Nanobody variants against maleylpyruvate isomerase

The nanobody covered a surface of maleylpyruvate isomerase where several helices met short strands. Tryptophans and small nonpolar side chains lay among glutamates on the helices, while the strands offered an arginine, a valine and a proline. The structures and the direction of every change in binding were computed, and none was checked by measurement.

Target sequence: MSVRDWMDRGTGLFLAAVDGMGDDALDGPTPLPGWTRRHLVAHVHYNAEALRRLVHWAATGQERRMYESADQRAAEIESGARLHPSELRALVHGSARALAADLDALPERAWSHRVVTAQGRTVPAAEIPWMRTREVTVHAVDLDAGVGFGDLPEEVNAALAAEAAGKHAAGGAAAVLAAWLTGRSTEAPDLGPWL

Starting nanobody: QLQLVESGGGLVQAGGSMRLSCAASGFIGLYEAGWHRQAPGKQRELVAKIMRFHTIYDDSVKGRFTISRDNTKNTVYLQMNSLKVEDTAVYYCAADRDWPTTEFDYWGQGTQVTVSS

Computed backbone of the complex, before any changes:
């Protein structure tokens, strides 16, 4: 499977989970502190729009950032969480389709164009489908609506595990991860948030 | 200091195949890597680039050339099929250790590919 296939599969899982729950269920909590499912759906919607800005930057050479600021990002999520459920559902479906269409239209040479992530890292536009894959797959699980990591494609779980392990190792957990992953420790380490 | 060493070049008849290899020394992983070529009297041009999740080919080689890598050997390959006389050039391996640039940081010395009619 390609990274684009991963993104499309994860998008399908996330949207099917949202579509399968009633409006009242959207008020329920998620594992993310302070976020209801409404917040999570709003975030996934605005993340698609933020990534579309990066695709547009790669296509045109005109710099576009994912978010103006952390405060603007937070304000969007809170605003989206207050929308009527029918509006929120329409937004998250619409932005997913729009991102897919923008990626389909991206010229071959633009995939190597450098863009800047929300965290300030410079990456090629070729990373955008993976960035979206992470969002829609992990947050499909966070919806707590019947999607687990076991429902994700094996290749996606392998890539998630490798990236998360690398980040935690670089952040000071290398020894405990090495001990656990080699089987020299049988207790899973208590790791902080990945992101 | 990272060094890139190309191998596999030489003389081949038109319609033939050839595989170029680029071995990296001192570089733990090939994050982004590519092949460029320079024909006599011409500017160096991108042939193929391999990134974590995407490959790019110049239109003139698409469908005939394949870039690949083996991270366990720190090696990048260029498989060249259906070779044409206009593919004659010095081929350079390039790699970028750092994400924040639009140009490759490191270049090999080049290997000559000559396609005879």
């Amino acid at each position: 499977m390609s990274v684009r296939d991963w993104m499309d599969r994860g998008t399908g899982l996330f949207l099917a989970a949202v579509d399968g729950m009633g409006d009242d269920a959207l008020d329920g909590p998620t594992p993310l502190p302070g976020w209801t499912r409404r917040h999570l759906v709003a975030h996934v919607h605005y993340n698609a729009e933020a990534l579309r800005r990066l695709v547009h930057w790669a296509a045109t050479g005109q710099e576009r950032r994912m978010y103006e600021s952390a405060d603007q990002r937070a304000a969007e999520i809170e605003s989206g969480a207050r929308l009527h459920p029918s509006e929120l559902r329409a937004l998250v479906h619409g932005s997913a389709r729009a991102l897919a269409a923008d990626l389909d239209a991206l010229p071959e040479r633009a995939w190597s164009h450098r863009v800047v992530t929300a965290q300030g890292r410079t990456v090629p536009a070729a990373e955008i489908p993976w960035m979206r894959t992470r969002e829609v797959t992990v947050h499909a699980v966070d919806l707590d609506a019947g999607v687990g990591f076991g429902d994700l494609p094996e290749e996606v779980n392998a890539a998630l595990a490798a990236e998360a392990a690398g980040k935690h190792a670089a952040g000071g957990a290398a020894a405990v991860l090495a001990a656990w992953l080699t089987g020299r420790s049988t207790e899973a380490p208590d790791l902080g948030p990945w992101l | 200091q990272l060094q890139l060493v190309e191998s596999g070049g030489g003389l081949v008849q038109a319609g033939g195949s050839m595989r170029l290899s680029c071995a990296a020394s001192g570089f733990i992983g090939l994050y982004e890597a590519g092949w460029h070529r320079q024909a006599p009297g011409k500017q160096r041009e991108l042939v193929a680039k391999i990134m974590r999740f995407h490959t790019i080919y110049d239109d003139s080689v698409k469908g005939r050339f394949t870039i690949s890598r083996d991270n366990t050997k720190n090696t990048v390959y260029l498989q060249m099929n259906s070779l044409k006389v206009e593919d004659t050039a010095v081929y350079y391996c390039a790699a970028d250790r750092d994400w924040p640039t639009t140009e490759f940081d490191y270049w090999g010395q080049g290997t000559q590919v000559t396609v005879s009619s």

Residues are numbered sequentially along each chain, not by an antibody scheme. At the start, the binder's CDR2 loop supplied most of the interface: Met51, Phe53, His54 and Ile56 lay mainly against the helices, and Arg52 paired with target Glu127 and Glu163. Binder Glu32 in CDR1 and Asp96 in CDR3 both formed salt bridges with target Arg114. Each variant was made from the running best, initially this design.

1. Phe53Ile replaced the CDR2 ring that rested against target Val3, Trp6, Glu127 and Trp130. The mutation was predicted to destabilize the complex severely. The variant could not be placed reliably on the target. A pocket lined by two tryptophans probably needed a broad aromatic face, which the smaller, branched isoleucine could not supply.

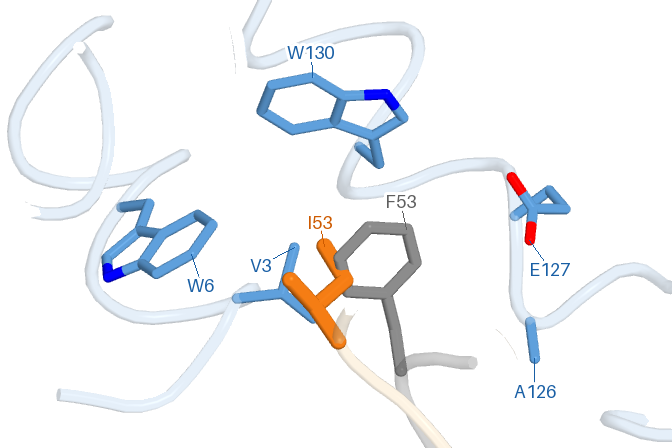
Phe53Ile, with the old side chain in gray, the new one in orange and target Val3, Trp6, Glu127 and Trp130 in blue. Throughout, dashed lines are the polar contacts of just the one model drawn; the description keeps to bonds found in a majority of the models.

2. Thr102Glu put an acid at a CDR3 position that had no steady contact with the target. It was classed as neutral for predicted affinity and was not kept. The glutamate only grazed target Arg114, suggesting that an opposite charge gained little without a loop that held it in place.

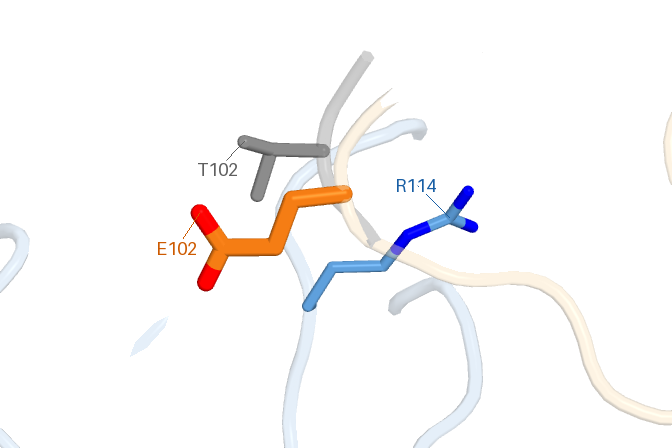
Thr102Glu, shown with target Arg114.

3. Pro100Ser exchanged a CDR3 proline that made no lasting target contact. Predicted engagement of the target intensified greatly, and this variant became the running best. The serine also stayed clear of the target, but neighbouring binder Trp99 gained a backbone hydrogen bond to target Arg114 and packed against it, while binder Asp96 lost its salt bridge there. Proline restricts the backbone, so its removal probably let the loop settle along the target strand.

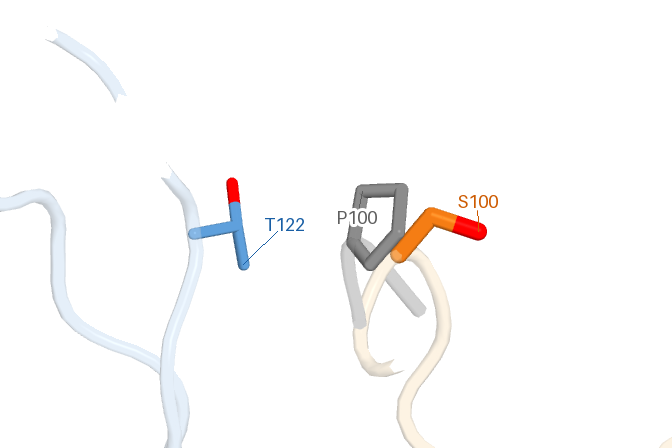
Pro100Ser, shown with target Thr122.

4. Asp58Gln removed the charge from a CDR2 residue that brushed target Arg109. Predicted affinity held steady, and the running best stood. The glutamine made no consistent contact, so the original touch was apparently worth little.

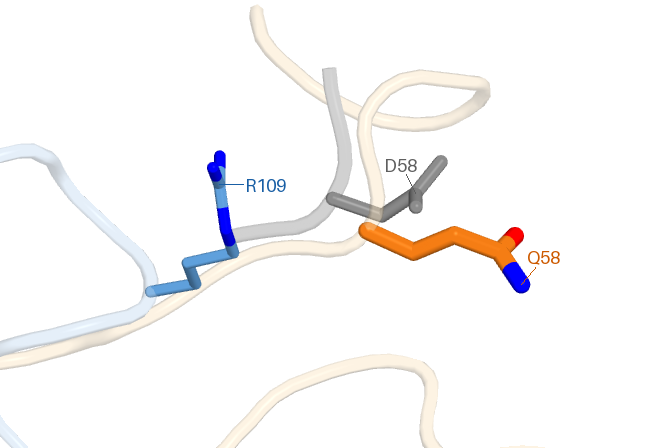
Asp58Gln, shown with target Arg109.

5. Arg52Lys changed the CDR2 residue that formed salt bridges with target Glu127 and Glu163. Taken on its own, it appeared to disfavor modelled binding strongly. No dependable bound arrangement emerged. Positive charge alone seemed insufficient, perhaps because lysine lacks the reach and the spread of hydrogen-bond donors of arginine's guanidinium group.

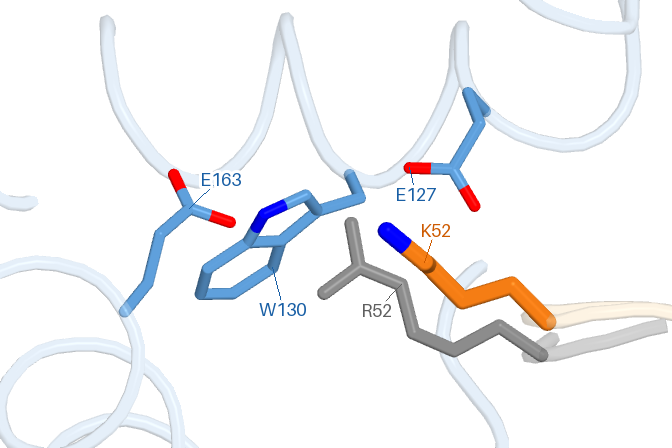
Arg52Lys laid onto the earlier design's pose, with target Glu127, Trp130 and Glu163.

6. Tyr57Thr shrank a CDR2 residue that made a backbone hydrogen bond to target Glu108. The computed stability of the complex was essentially unchanged, and tyrosine was retained. Threonine made the same bond, as expected of an interaction that did not use the side chain.

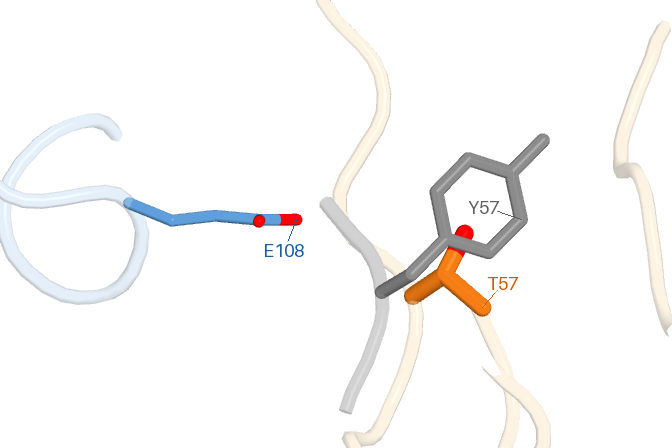
Tyr57Thr, shown with target Glu108.

7. Asp58Glu lengthened the CDR2 acid that lightly touched target Arg109. The prediction classed it as affinity-neutral, and it was not adopted. Despite its longer reach, the glutamate found no steady partner. Together with the glutamine variant, this suggested a tolerant position at the rim.

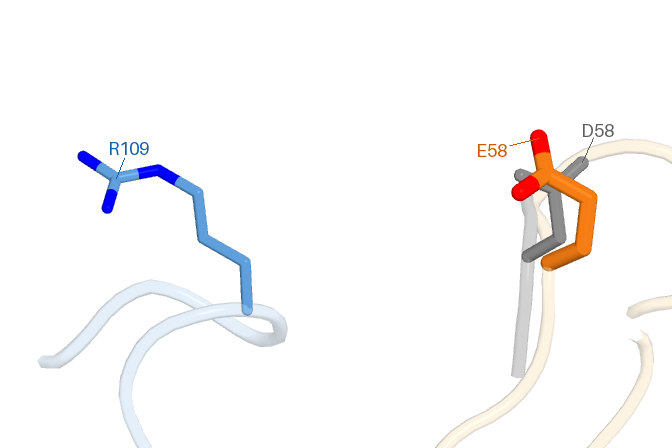
Asp58Glu, shown with target Arg109.

8. Lys49Thr replaced a CDR2 lysine that lay against target Ser112, close to the like charge of target Arg114. Predicted engagement waned, so lysine stayed. Threonine lost touch with the target, although binder Glu32 gained a hydrogen bond to Ser112 and binder Asp96 regained its bridge to Arg114. The lysine's packing may have been worth more than any repulsion cost.

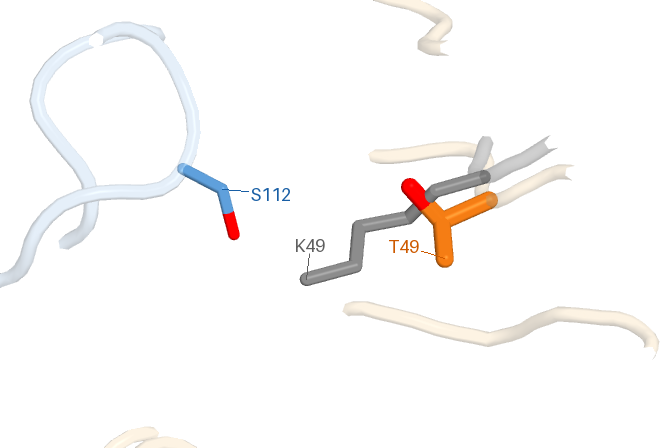
Lys49Thr, shown with target Ser112.

9. Trp99Leu altered the CDR3 residue that made a backbone hydrogen bond to target Arg114 and spread across target Arg114, Val123, Pro124 and Glu127. Predicted affinity declined, and the variant was set aside. Leucine preserved the hydrogen bond but none of the packing, which pointed to a contribution from the large indole ring itself.

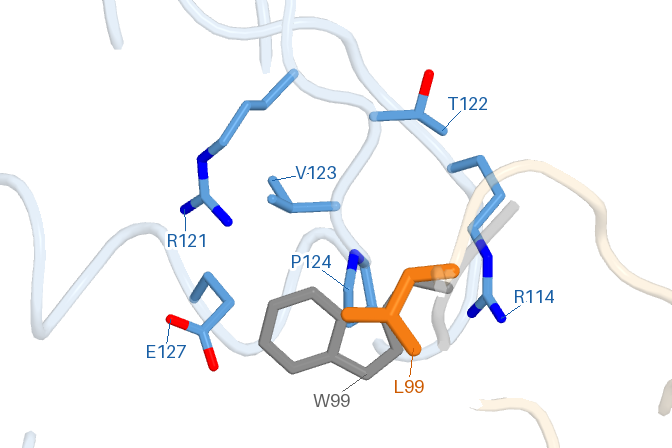
Trp99Leu, shown with target Arg114, Val123, Pro124 and Glu127.

10. Trp99Val put a short, branched side chain in place of the same tryptophan, which spanned the target's strands and Glu127. By itself, it appeared to disfavor computed binding, and tryptophan remained. Valine packed against target Arg114, Thr122, Val123 and Pro124, but the backbone hydrogen bonds from binder positions 99 and 101 to Arg114 were gone. The loop may have shifted to bring the smaller residue into contact, at the expense of those bonds.

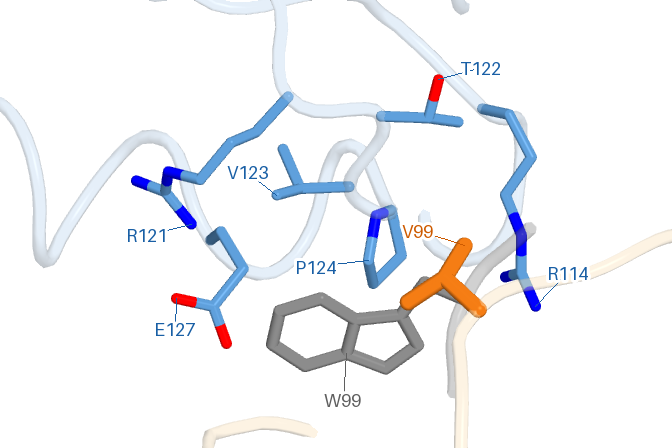
Trp99Val, shown with target Arg114, Thr122, Val123 and Pro124.

11. Asp98Asn neutralized a CDR3 acid with no regular target partner. It left the modelled complex about as stable as before and was not carried forward. Asparagine was equally unengaged. Binder Asp96 recovered its salt bridge with target Arg114, apparently without net benefit.

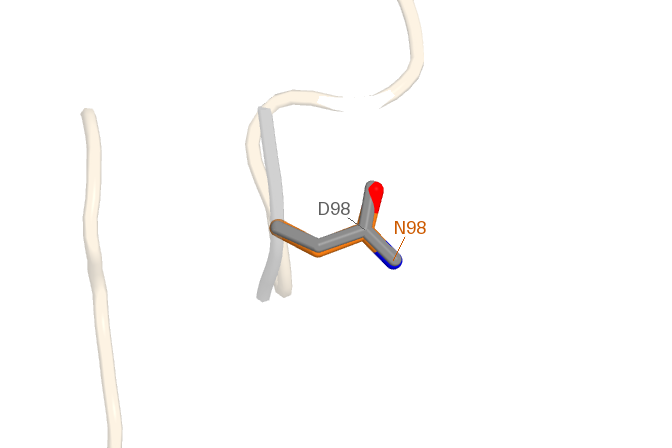
Asp98Asn, with no target residue near enough to be drawn.

12. Thr101Val swapped a hydroxyl for a methyl group on a CDR3 residue that made a backbone hydrogen bond to target Arg114. It was predicted to be affinity-reducing and was dropped. Valine lost that bond and only skimmed Arg114, and binder Trp99 stopped packing against the arginine. Because the two side chains are similar in shape, the hydroxyl probably helped to hold the loop's conformation.

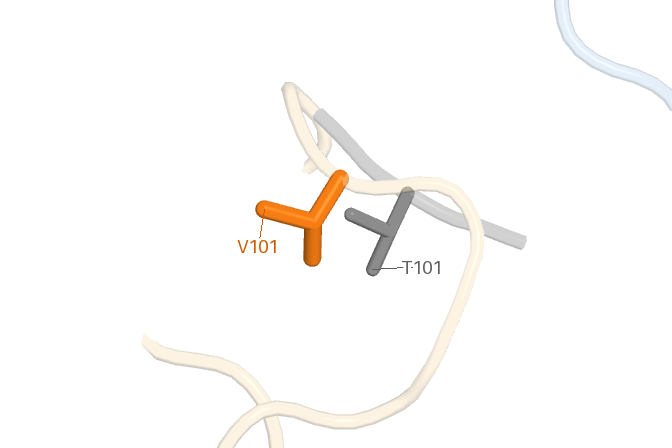
Thr101Val, with no target residue near enough to be drawn.

13. Met51Tyr introduced a ring where a CDR2 methionine nestled among target Trp111, Ser112, Pro124 and Ala126. Predicted engagement waned sharply, and methionine was kept. The variant had no trustworthy position on the target. A flexible, unbranched chain likely fitted a space that could not take a rigid, bulkier tyrosine.

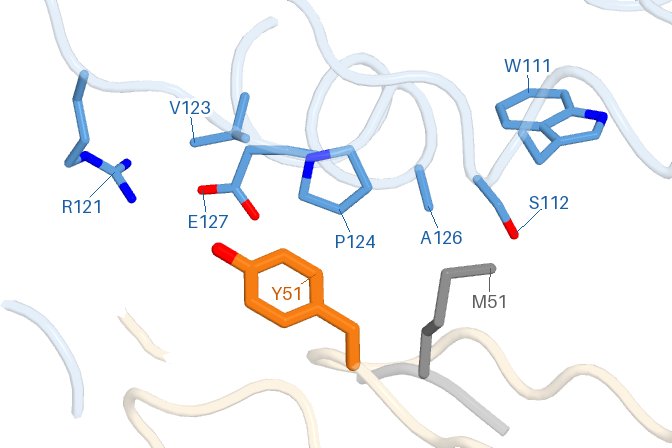
Met51Tyr, shown with target Trp111, Ser112, Pro124 and Ala126.

14. Glu32Arg reversed the charge of the CDR1 residue that formed a salt bridge with target Arg114. Computed affinity declined steeply, leaving the running best in place. The new arginine made no stable contact, binder Trp99 lost its packing on Arg114, and binder Lys49 no longer lay near that residue. Replacing attraction with repulsion probably displaced the target arginine from its surroundings.

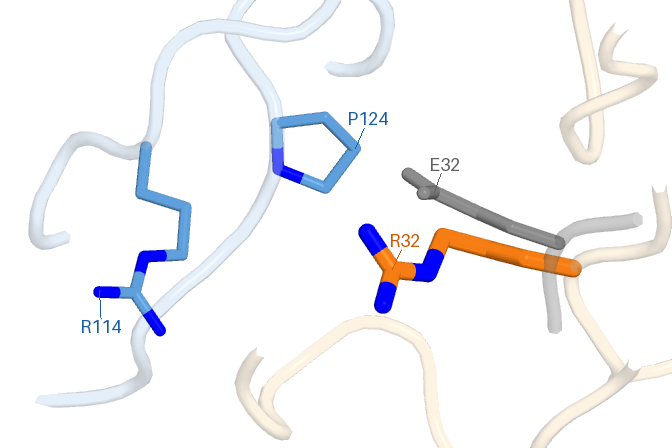
Glu32Arg, shown with target Arg114 and Pro124.

15. Thr102Glu was tried again, now in the Ser100 loop, where the threonine leaned on target Arg114. Here the mutation appeared to favor predicted binding, and the variant became the running best. Glutamate packed against target His113 and Arg114 and hydrogen-bonded to the arginine's backbone, rather than forming a salt bridge. Only Pro100Ser separated this from variant 2, so the altered loop had probably brought position 102 within useful reach.

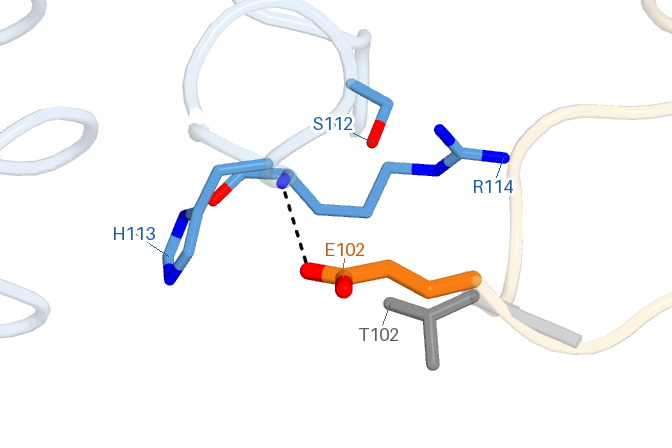
Thr102Glu, shown with target Ser112, His113 and Arg114.

16. Glu32Asp shortened by one carbon the CDR1 acid paired with target Arg114. It was predicted to destabilize the complex and was not kept. Aspartate made no steady contact, although binder Asp96 bridged to Arg114 and binder Trp99 gained packing on target Thr122. The position seemed to need length as well as charge, with a short acid less disruptive than a positive side chain.

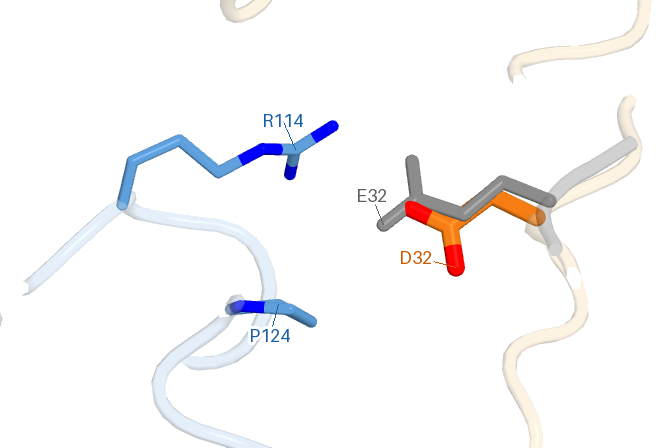
Glu32Asp, shown with target Arg114 and Pro124.

17. Asp96Asn turned a CDR3 acid, which had no persistent target contact in the running best, into an amide. The prediction classed it as affinity-enhancing, making it the new running best. Asparagine touched target Arg114 only lightly, and binder Lys49 gained a hydrogen bond to target Ser112. Removing an unpaired charge near the interface may have helped, though the contacts explained the gain only in part.

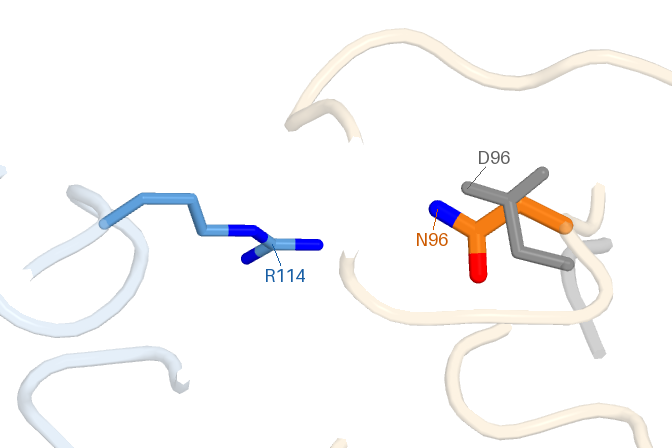
Asp96Asn, shown with target Arg114.

18. Arg52Thr put a short, neutral residue in place of the CDR2 arginine, which now paired with target Glu127 alone. Modelled engagement fell drastically, and arginine was retained. No reliable binding pose was found. As with lysine, the likely cause was loss of the long-reaching guanidinium group, and here the charge went too.

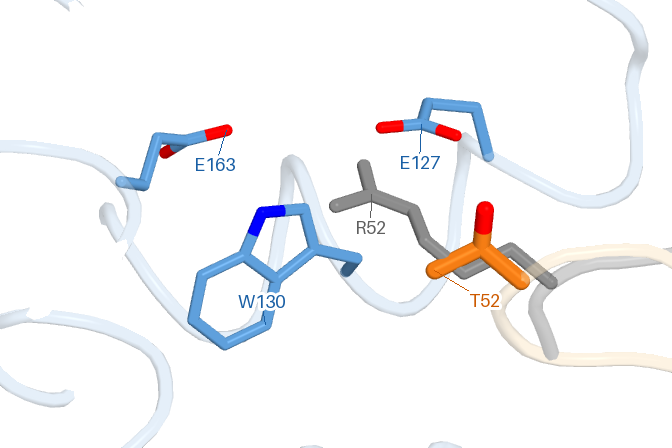
Arg52Thr, shown with target Glu127, Trp130 and Glu163.

The best design overall was variant 17, carrying Asp96Asn/Pro100Ser/Thr102Glu. Its predicted binding ranked far above that of the start, and its interface was modelled with confidence.

Final nanobody: QLQLVESGGGLVQAGGSMRLSCAASGFIGLYEAGWHRQAPGKQRELVAKIMRFHTIYDDSVKGRFTISRDNTKNTVYLQMNSLKVEDTAVYYCAANRDWSTEEFDYWGQGTQVTVSS

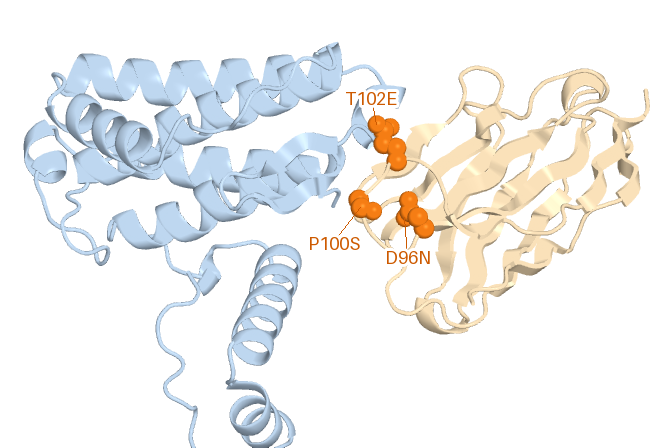
The whole final complex, with the target in pale blue, the binder in pale orange and the side chains of Asp96Asn/Pro100Ser/Thr102Glu as orange spheres.

On the helical part of the site, the predictions favored an aromatic ring at binder position 53, a flexible methionine at 51 and an arginine at 52 facing target Glu127. Every replacement tried at these positions was very costly. Binder His54 and Ile56 added packing, and framework Lys62 paired with target Glu108 in the final model, but none of them was varied. Binder positions 57 and 58 tolerated the changes tried, although Asp58 formed a salt bridge with target Arg109 in the final model.

Around target Arg114, the predictions favored a full-length glutamate at binder position 32 and a lysine at 49 reaching target Ser112. In CDR3 they preferred tryptophan at 99, threonine at 101, asparagine over aspartate at 96 and serine over proline at 100, with glutamate at 102 helping once that serine was present. The changes to avoid were a positive or shortened side chain at 32, a smaller aliphatic residue at 53 or 99, a bulky ring at 51, and the seemingly mild swaps Arg52Lys and Thr101Val.